The target is Immunity protein 50 of a polymorphic toxin system.

Target sequence: MNEVAIGHQGALNFRVEGTLRSPDGTIDNLTVTAELQGLRASKNVYDFDGWSGLLSFFEELALNWRGWDGNKNFDSLEGDFRLSAKHDGHVRLSLELGELDRPTPWAAKGELTLDPGEELTEAVEALRELLAAPKP

Starting minibinder sequence: NRGRRLTSDQRRAIREELIAEAAGVLRARGDLSEDEIAARVLEKKRQLMVLQEQYSDPDEVRRRFRALLQ

The two are predicted to dock like this:
């Protein structure tokens, strides 16, 4: 598998481009696609440590399915992809994706809703599989 | 490019260049296992991240990173 879709209608997608891993065996780059009603944005995003922060972010949402106060956050290393999650009976996942370092910068923002429980658990398992480094 | 800051694509290209170089230098030693090479590449990635946060000039980043490979 080389991609994971999260949310209804695949509103948030992570894809590994090509077969190249870092020499340390980890994935450094994901193509992140947000597809919301009336908005589609896609960008190659870099993150540190094999995207372990993204995996931990979703694991924490799944672990705390009953609820939490305030926001849980993920930020990619360069700040061009951000997630913020709050719980009001559902998980409200705010996303921001942007190319801020070009002469014609852009940013896309949106929100999707995830159901606590099975939807989050499936997303965590799929993301874990996507990001797994092969063993020698 | 005399802009304020490199694009994300430009920064990625520099990271890929320098990390491949680091891996090559480590493999050329001949005394490291693949696991040891992987661990040292990860250390170099962390060092490169710090340099790219500190310096916007890609030539400065290359120079300082290559000094760490010695």
């Amino acid at each position: 598998m080389n991609e994971v879709a999260i949310g209804h209608q695949g509103a948030l997608n992570f894809r590994v481009e090509g077969t190249l891993r870092s020499p340390d065996g980890t994935i450094d780059n994901l193509t992140v696609t947000a597809e919301l009603q009336g908005l589609r944005a896609s960008k190659n995003v870099y993150d540190f440590d094999g995207w372990s922060g993204l995996l931990s972010f979703f694991e924490e949402l799944a672990l705390n399915w009953r609820g939490w106060d305030g926001n849980k956050n993920f930020d990619s290393l360069e700040g061009d992809f951000r997630l913020s999650a709050k719980h009001d009976g559902h998980v409200r996942l705010s996303l921001e994706l942007g190319e801020l370092d070009r002469p014609t910068p852009w940013a896309a923002k949106g929100e999707l809703t995830l159901d606590p429980g099975e939807e989050l658990t499936e997303a965590v398992e799929a993301l874990r599989e996507l990001l797994a480094a092969p063993k020698p | 490019n005399r802009g304020r800051r490199l694009t994300s694509d430009q920064r990625r290209a520099i990271r890929e260049e320098l990390i491949a170089e680091a891996a090559g230098v480590l493999r050329a030693r001949g005394d490291l296992s693949e696991d040891e090479i992987a661990a040292r590449v990860l250390e170099k990635k962390r060092q490169l991240m710090v340099l790219q946060e500190q310096y916007s000039d890609p030539d400065e980043v290359r120079r300082r990173f290559r000094a760490l490979l010695q």

All structures here are computer models, so every effect on binding is a prediction and not a measurement.

## Step 1: M49H

What happens when histidine replaces M49, in the binder's second helix?

M49H greatly improves predicted binding, and this variant becomes the working design. Both side chains rest against the target's F48 and L77, but the flat histidine ring may fit there better than flexible methionine. Elsewhere, binder R12 trades its contact with target N29 for one with L20, binder K45 settles against target D28, and binder A38 loses touch with target D24. These adjustments could also contribute.

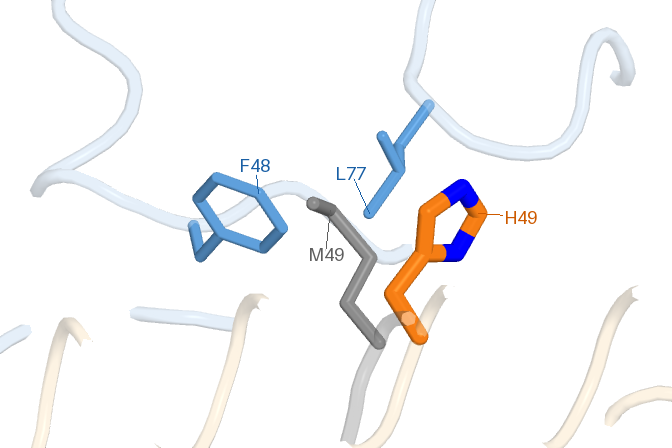
M49H beside target F48 and L77, with the old side chain in gray, the new one in orange and target residues in blue. Dashes in these pictures mark polar contacts in a single prediction; the description keeps to bonds found in a majority of the models.

## Step 2: H49I

How does isoleucine compare with histidine at the same position?

Predicted binding is reduced by H49I, so H49 stays. Isoleucine still meets target F48 and L77, which suggests that a hydrophobic side chain alone is not enough and that shape or polarity matters. Binder S8 and R11 gain contact with target E78, binder R12 moves from target L20 to Y46, and binder K45 sits less snugly against target D28.

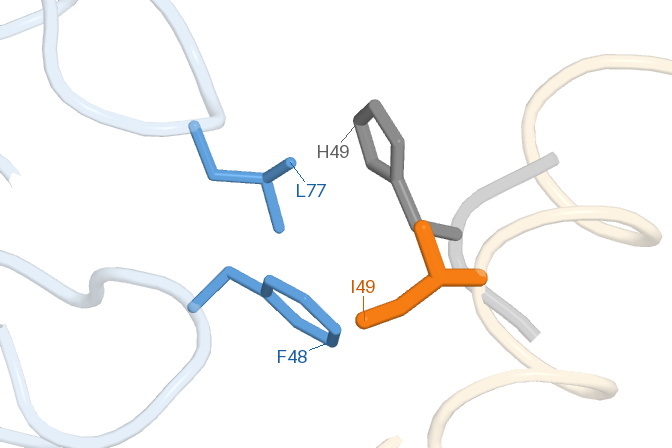
H49I, shown with target F48 and L77.

## Step 3: R5K

Does it matter whether arginine or lysine occupies position 5, in the binder's opening loop?

R5K leaves predicted binding essentially unchanged, and the working design keeps R5. Arginine only grazes target D101 at this stage, whereas lysine forms a salt bridge with it. Binder R12 also loses contact with target L20. A new salt bridge need not bring a net gain, perhaps because a loop's charged groups are already well accommodated by water.

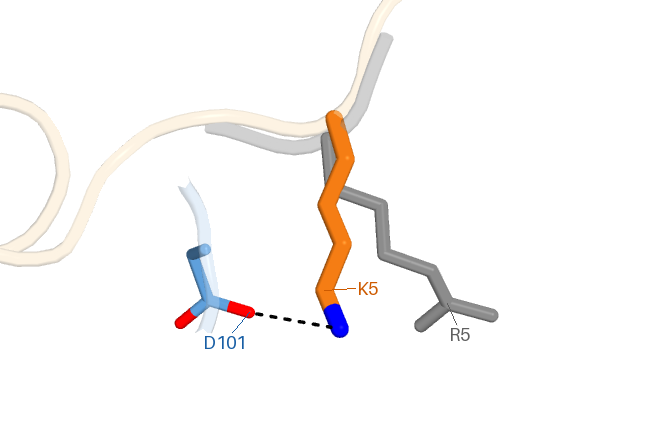
R5K next to target D101.

## Step 4: L68I

What follows from exchanging L68, in the binder's third helix, for its isomer isoleucine?

With L68I, predicted binding stays about the same, and the mutation is not kept. Neither residue makes a lasting contact with the target, so a neutral result is consistent with a conservative swap outside the interface.

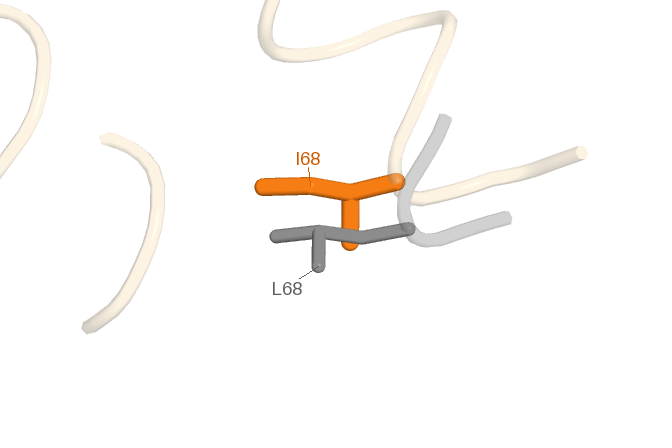
L68I, with no target residue near enough to be drawn.

## Step 5: K45N

What is the effect of asparagine in place of K45, in the binder's second helix?

K45N sharply reduces predicted binding, and lysine is retained. K45 forms hydrogen bonds with target S22 and T26 and salt bridges with D24 and D28, while lying against D28 and F48. The asparagine variant cannot be placed reliably on the target, so its contacts are unknown. A shorter, neutral side chain probably cannot satisfy this acidic, oxygen-rich loop.

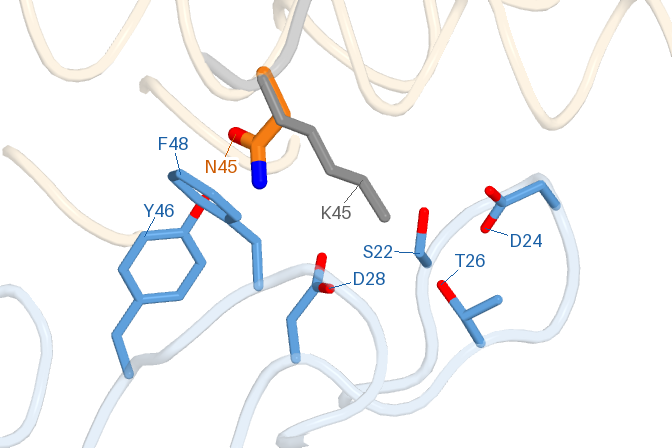
K45N laid onto the earlier design's pose, with target S22, D24, T26, D28, Y46 and F48.

## Step 6: R12Q

How does the design respond when R12, in the binder's first helix, becomes glutamine?

Predicted binding improves with R12Q, which joins H49 in the working design. Arginine touches target L20 and N44 and forms a hydrogen bond with N44. Glutamine instead forms one with target N29, and binder R11 gains close contact with target E78. An amide can both donate and accept hydrogen bonds, so the shorter, neutral residue may be a better match for this asparagine-bearing patch.

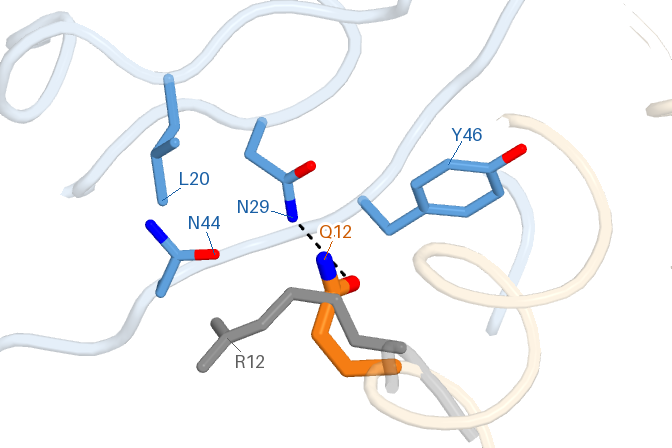
R12Q among target L20, N29, N44 and Y46.

## Step 7: K45G

What if binder K45 becomes glycine, which has no side chain?

K45G causes a large reduction in predicted binding and is set aside. No dependable bound arrangement emerges for this variant. Glycine has nothing to replace lysine's bonds to target S22, D24, T26 and D28, and its flexibility may also weaken the second helix.

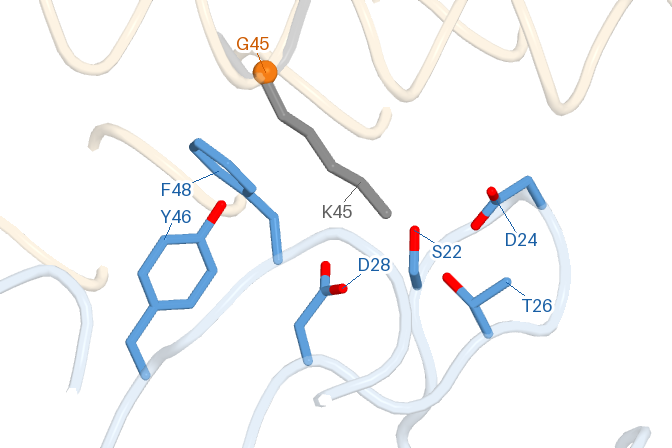
K45G superimposed on the earlier design's pose, near target S22, D24, T26, D28, Y46 and F48.

## Step 8: K45F

How does an aromatic ring, that of phenylalanine, fare at binder position 45?

Predicted binding is greatly reduced with K45F, so the working design stands. Lysine touches target F48, a plausible partner for a ring, but it also bonds to the polar groups of the target's S22 to D28 loop. Phenylalanine cannot supply those bonds, which is a likely cause of the loss. The variant's placement is too uncertain to assign new contacts.

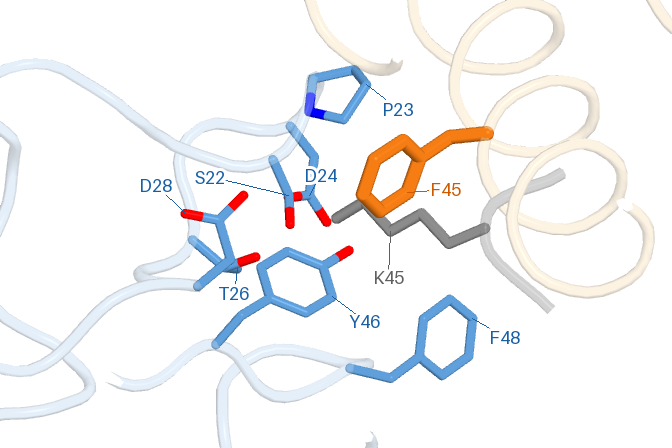
K45F with target S22, P23, D24, T26, D28, Y46 and F48.

## Step 9: K45L

What does leucine, an aliphatic residue, do in place of binder K45?

K45L strongly reduces predicted binding and is not carried forward. Leucine leans on target P23 and makes none of lysine's hydrogen bonds or salt bridges. Binder R46 gains a salt bridge with target D49, but binder L42 loses contact with that residue, and binder Q12 loses its hydrogen bond to target N29. The new contacts apparently fall well short of replacing the polar network.

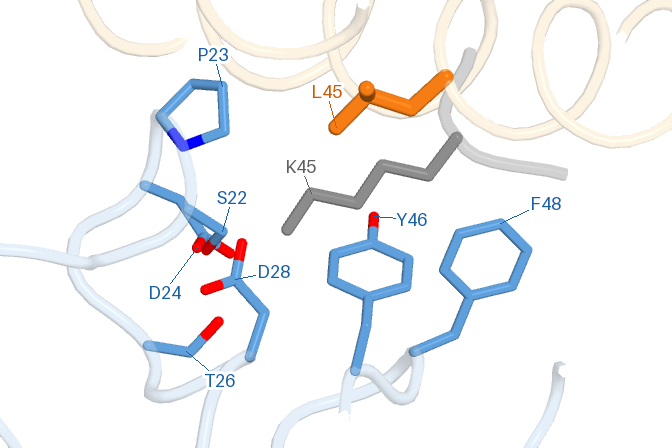
K45L alongside target S22, P23, D24, T26, D28, Y46 and F48.

## Step 10: A38Y

What comes of putting tyrosine at A38, in the binder's second helix?

A large drop in predicted binding follows A38Y, and alanine stays. In the current working design, A38 sits against target D24. Tyrosine finds no stable partner, the binder shifts on the target, and binder K45 loses its close fit against target D28. The ring is probably too bulky for the close approach that alanine allows.

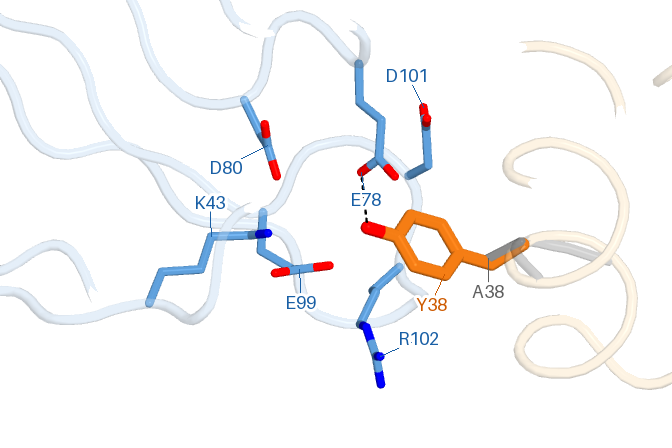
A38Y with the old binder laid onto the new pose, showing target K43, E78, D80, E99, D101 and R102.

## Step 11: K45H

Where does histidine rank against lysine at binder position 45?

K45H reduces predicted binding, though less severely than the earlier replacements here, and K45 is kept. Histidine preserves the hydrogen bond to target S22, adds one to target Y46, and nestles against D28, Y46 and F48. The hydrogen bond to target T26 and the salt bridges to D24 and D28 disappear. Its polar, mostly uncharged ring seems to do only part of lysine's job.

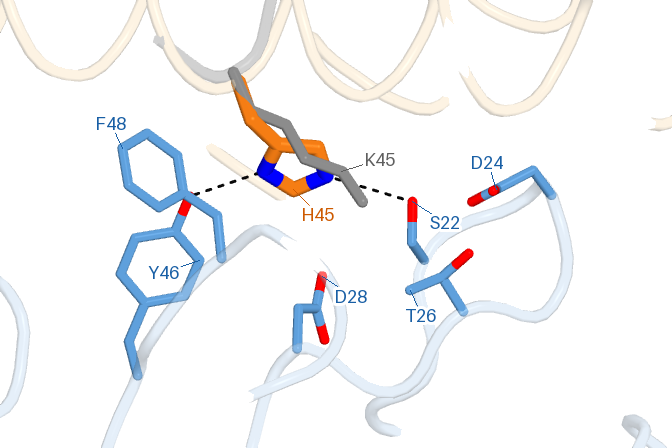
K45H amid target S22, D24, T26, D28, Y46 and F48.

## Step 12: K45Y

Tyrosine combines a ring with a hydroxyl group, so how does it behave at binder position 45?

Predicted binding falls steeply with K45Y, and the mutation is dropped. The variant has no trustworthy bound position from which to read contacts. The ability to form hydrogen bonds appears insufficient by itself, since tyrosine is bulky and lacks the positive charge that lysine offers target D24 and D28.

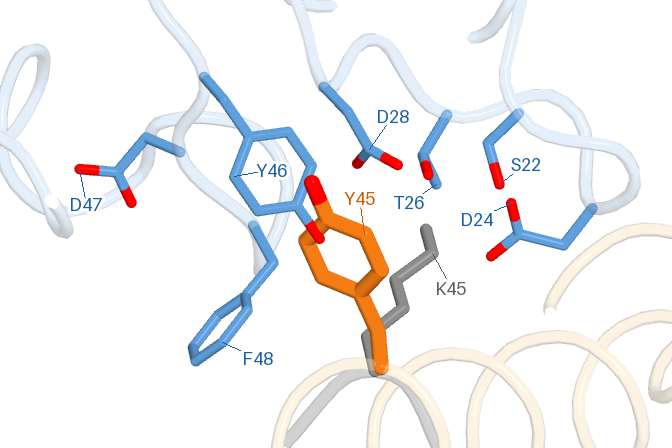
K45Y overlaid on the earlier design's pose, with target S22, D24, T26, D28, Y46, D47 and F48.

## Step 13: R46L

What happens when the neighboring binder residue, R46 in the second helix, becomes leucine?

R46L reduces predicted binding, so arginine remains. Both side chains lie against target F48, and the contacts do not explain the difference. Arginine's longer reach, or its positive charge near an acidic surface, may play a part.

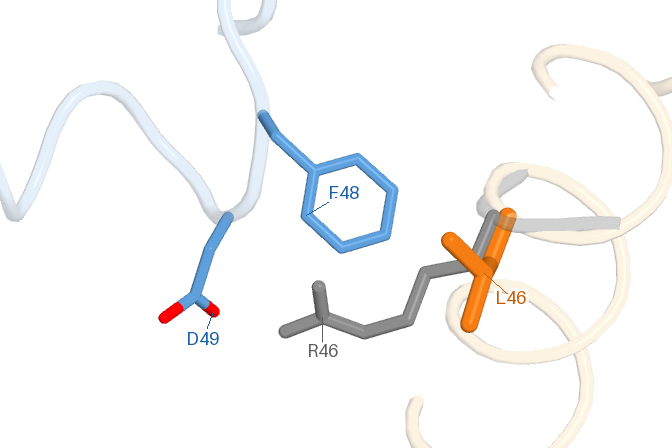
R46L beside target F48 and D49.

## Step 14: T7P

What does proline do at T7, in the loop just before the binder's first helix?

Predicted binding is improved by T7P, and the working design now carries P7, Q12 and H49. Threonine only brushes target D101, while proline rests against target R102. Proline restricts the backbone, so it may steady the entry to the helix as well as supply a contact surface. The gain comes even though binder E53 moves near the similarly charged target E78 and binder R11 fits less closely against E78.

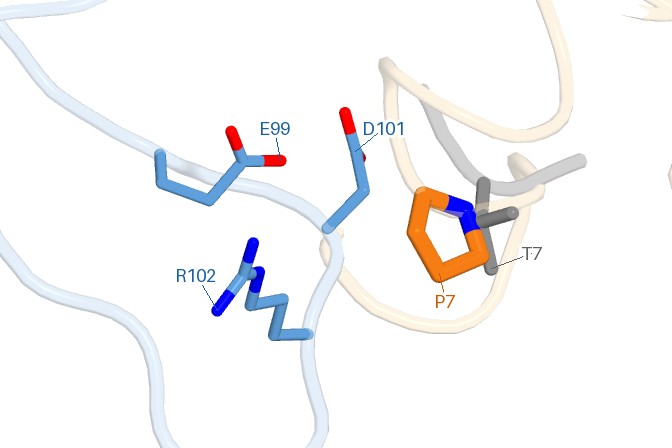
T7P near target E99, D101 and R102.

## Step 15: R2P

And what does proline do at R2, earlier in the same binder loop?

R2P makes no appreciable difference to predicted binding and is not adopted. Arginine has only glancing contact with target L100 and D101, and proline is similarly marginal against D101. This position seems to contribute little with either residue.

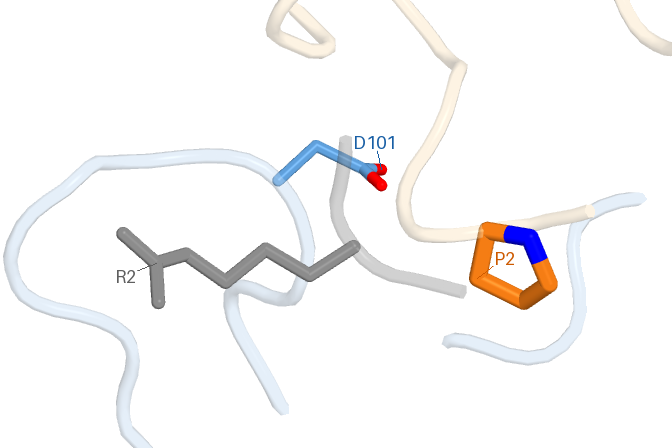
R2P and target D101, with the old binder laid onto the new pose.

## Step 16: R11K

How does lysine compare with arginine at position 11, in the binder's first helix?

R11K greatly reduces predicted binding despite preserving the charge, so R11 stays. Arginine forms salt bridges with both E78 and D101 of the target, whereas lysine holds only E78. Binder R5 also loses its hydrogen bond to the backbone of target E78. Arginine's broad guanidinium group can probably span these acidic residues in a way that lysine's compact amino group cannot.

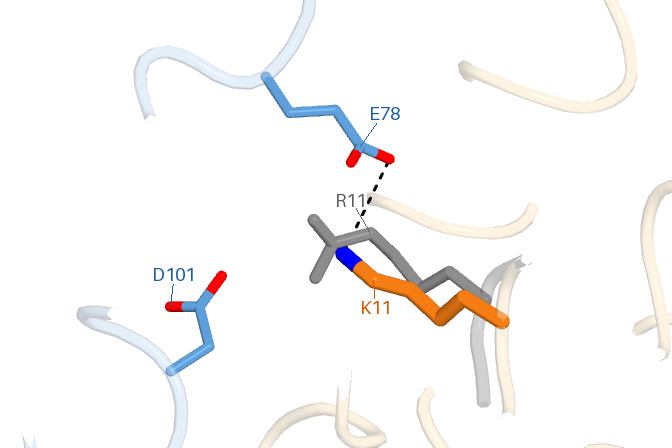
R11K with target E78 and D101.

## Step 17: H49K

What is the result of placing lysine at H49, in the binder's second helix?

Predicted binding is reduced with H49K, and histidine is retained. Lysine still touches target F48 and L77, and binder E53 is no longer close to target E78, which might have been expected to help. The contacts therefore give no clear cause. Since methionine, isoleucine and lysine all trail histidine, a preference for its compact, polar ring is a reasonable inference.

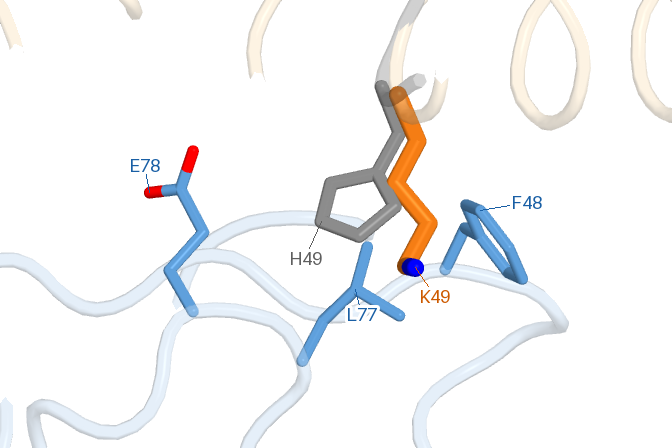
H49K beside target F48, L77 and E78.

## The overall best design

The best design combines M49H, R12Q and T7P. Its predicted binding is greatly improved over the starting design, and its interface is modeled with confidence.

Final sequence: NRGRRLPSDQRQAIREELIAEAAGVLRARGDLSEDEIAARVLEKKRQLHVLQEQYSDPDEVRRRFRALLQ

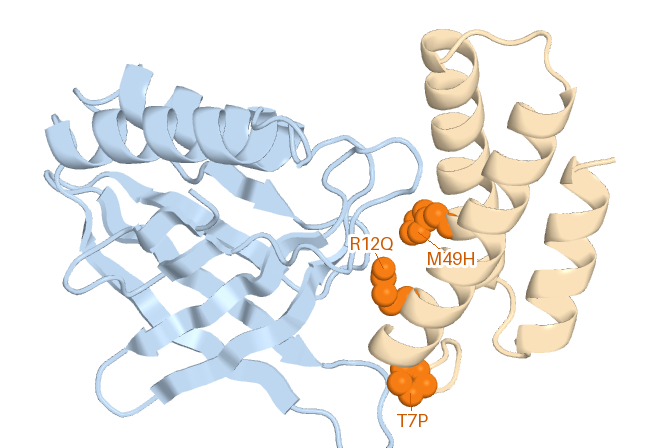
The whole final complex, with the target in pale blue, the binder in pale orange and the side chains that differ from the start as orange spheres.

## What this target wants from a binder

The predictions favor precisely placed positive charges facing the target's acidic loops. Lysine at binder position 45 engages target S22, D24, T26 and D28, and it outranks every replacement tried. Arginine at binder position 11 links target E78 and D101. Around it, binder R5 and R15 add salt bridges to target D101 and E78, respectively, while binder S8 forms hydrogen bonds with target K43 and E99. S8 and R15 are untested by mutation.

Against target F48 and L77, the models prefer histidine at binder position 49, with binder R46 also resting on F48. They favor glutamine at binder position 12, facing target N29, and proline at position 7, facing target R102. At binder position 38, small alanine does far better than tyrosine.

The predictions argue against removing the charge at binder position 45, adding a bulky ring at 38, placing leucine at 46 or isoleucine or lysine at 49, and treating lysine as equivalent to arginine at 11. Binder positions 2, 5 and 68 tolerate the mutations tried, with no clear gain in predicted binding.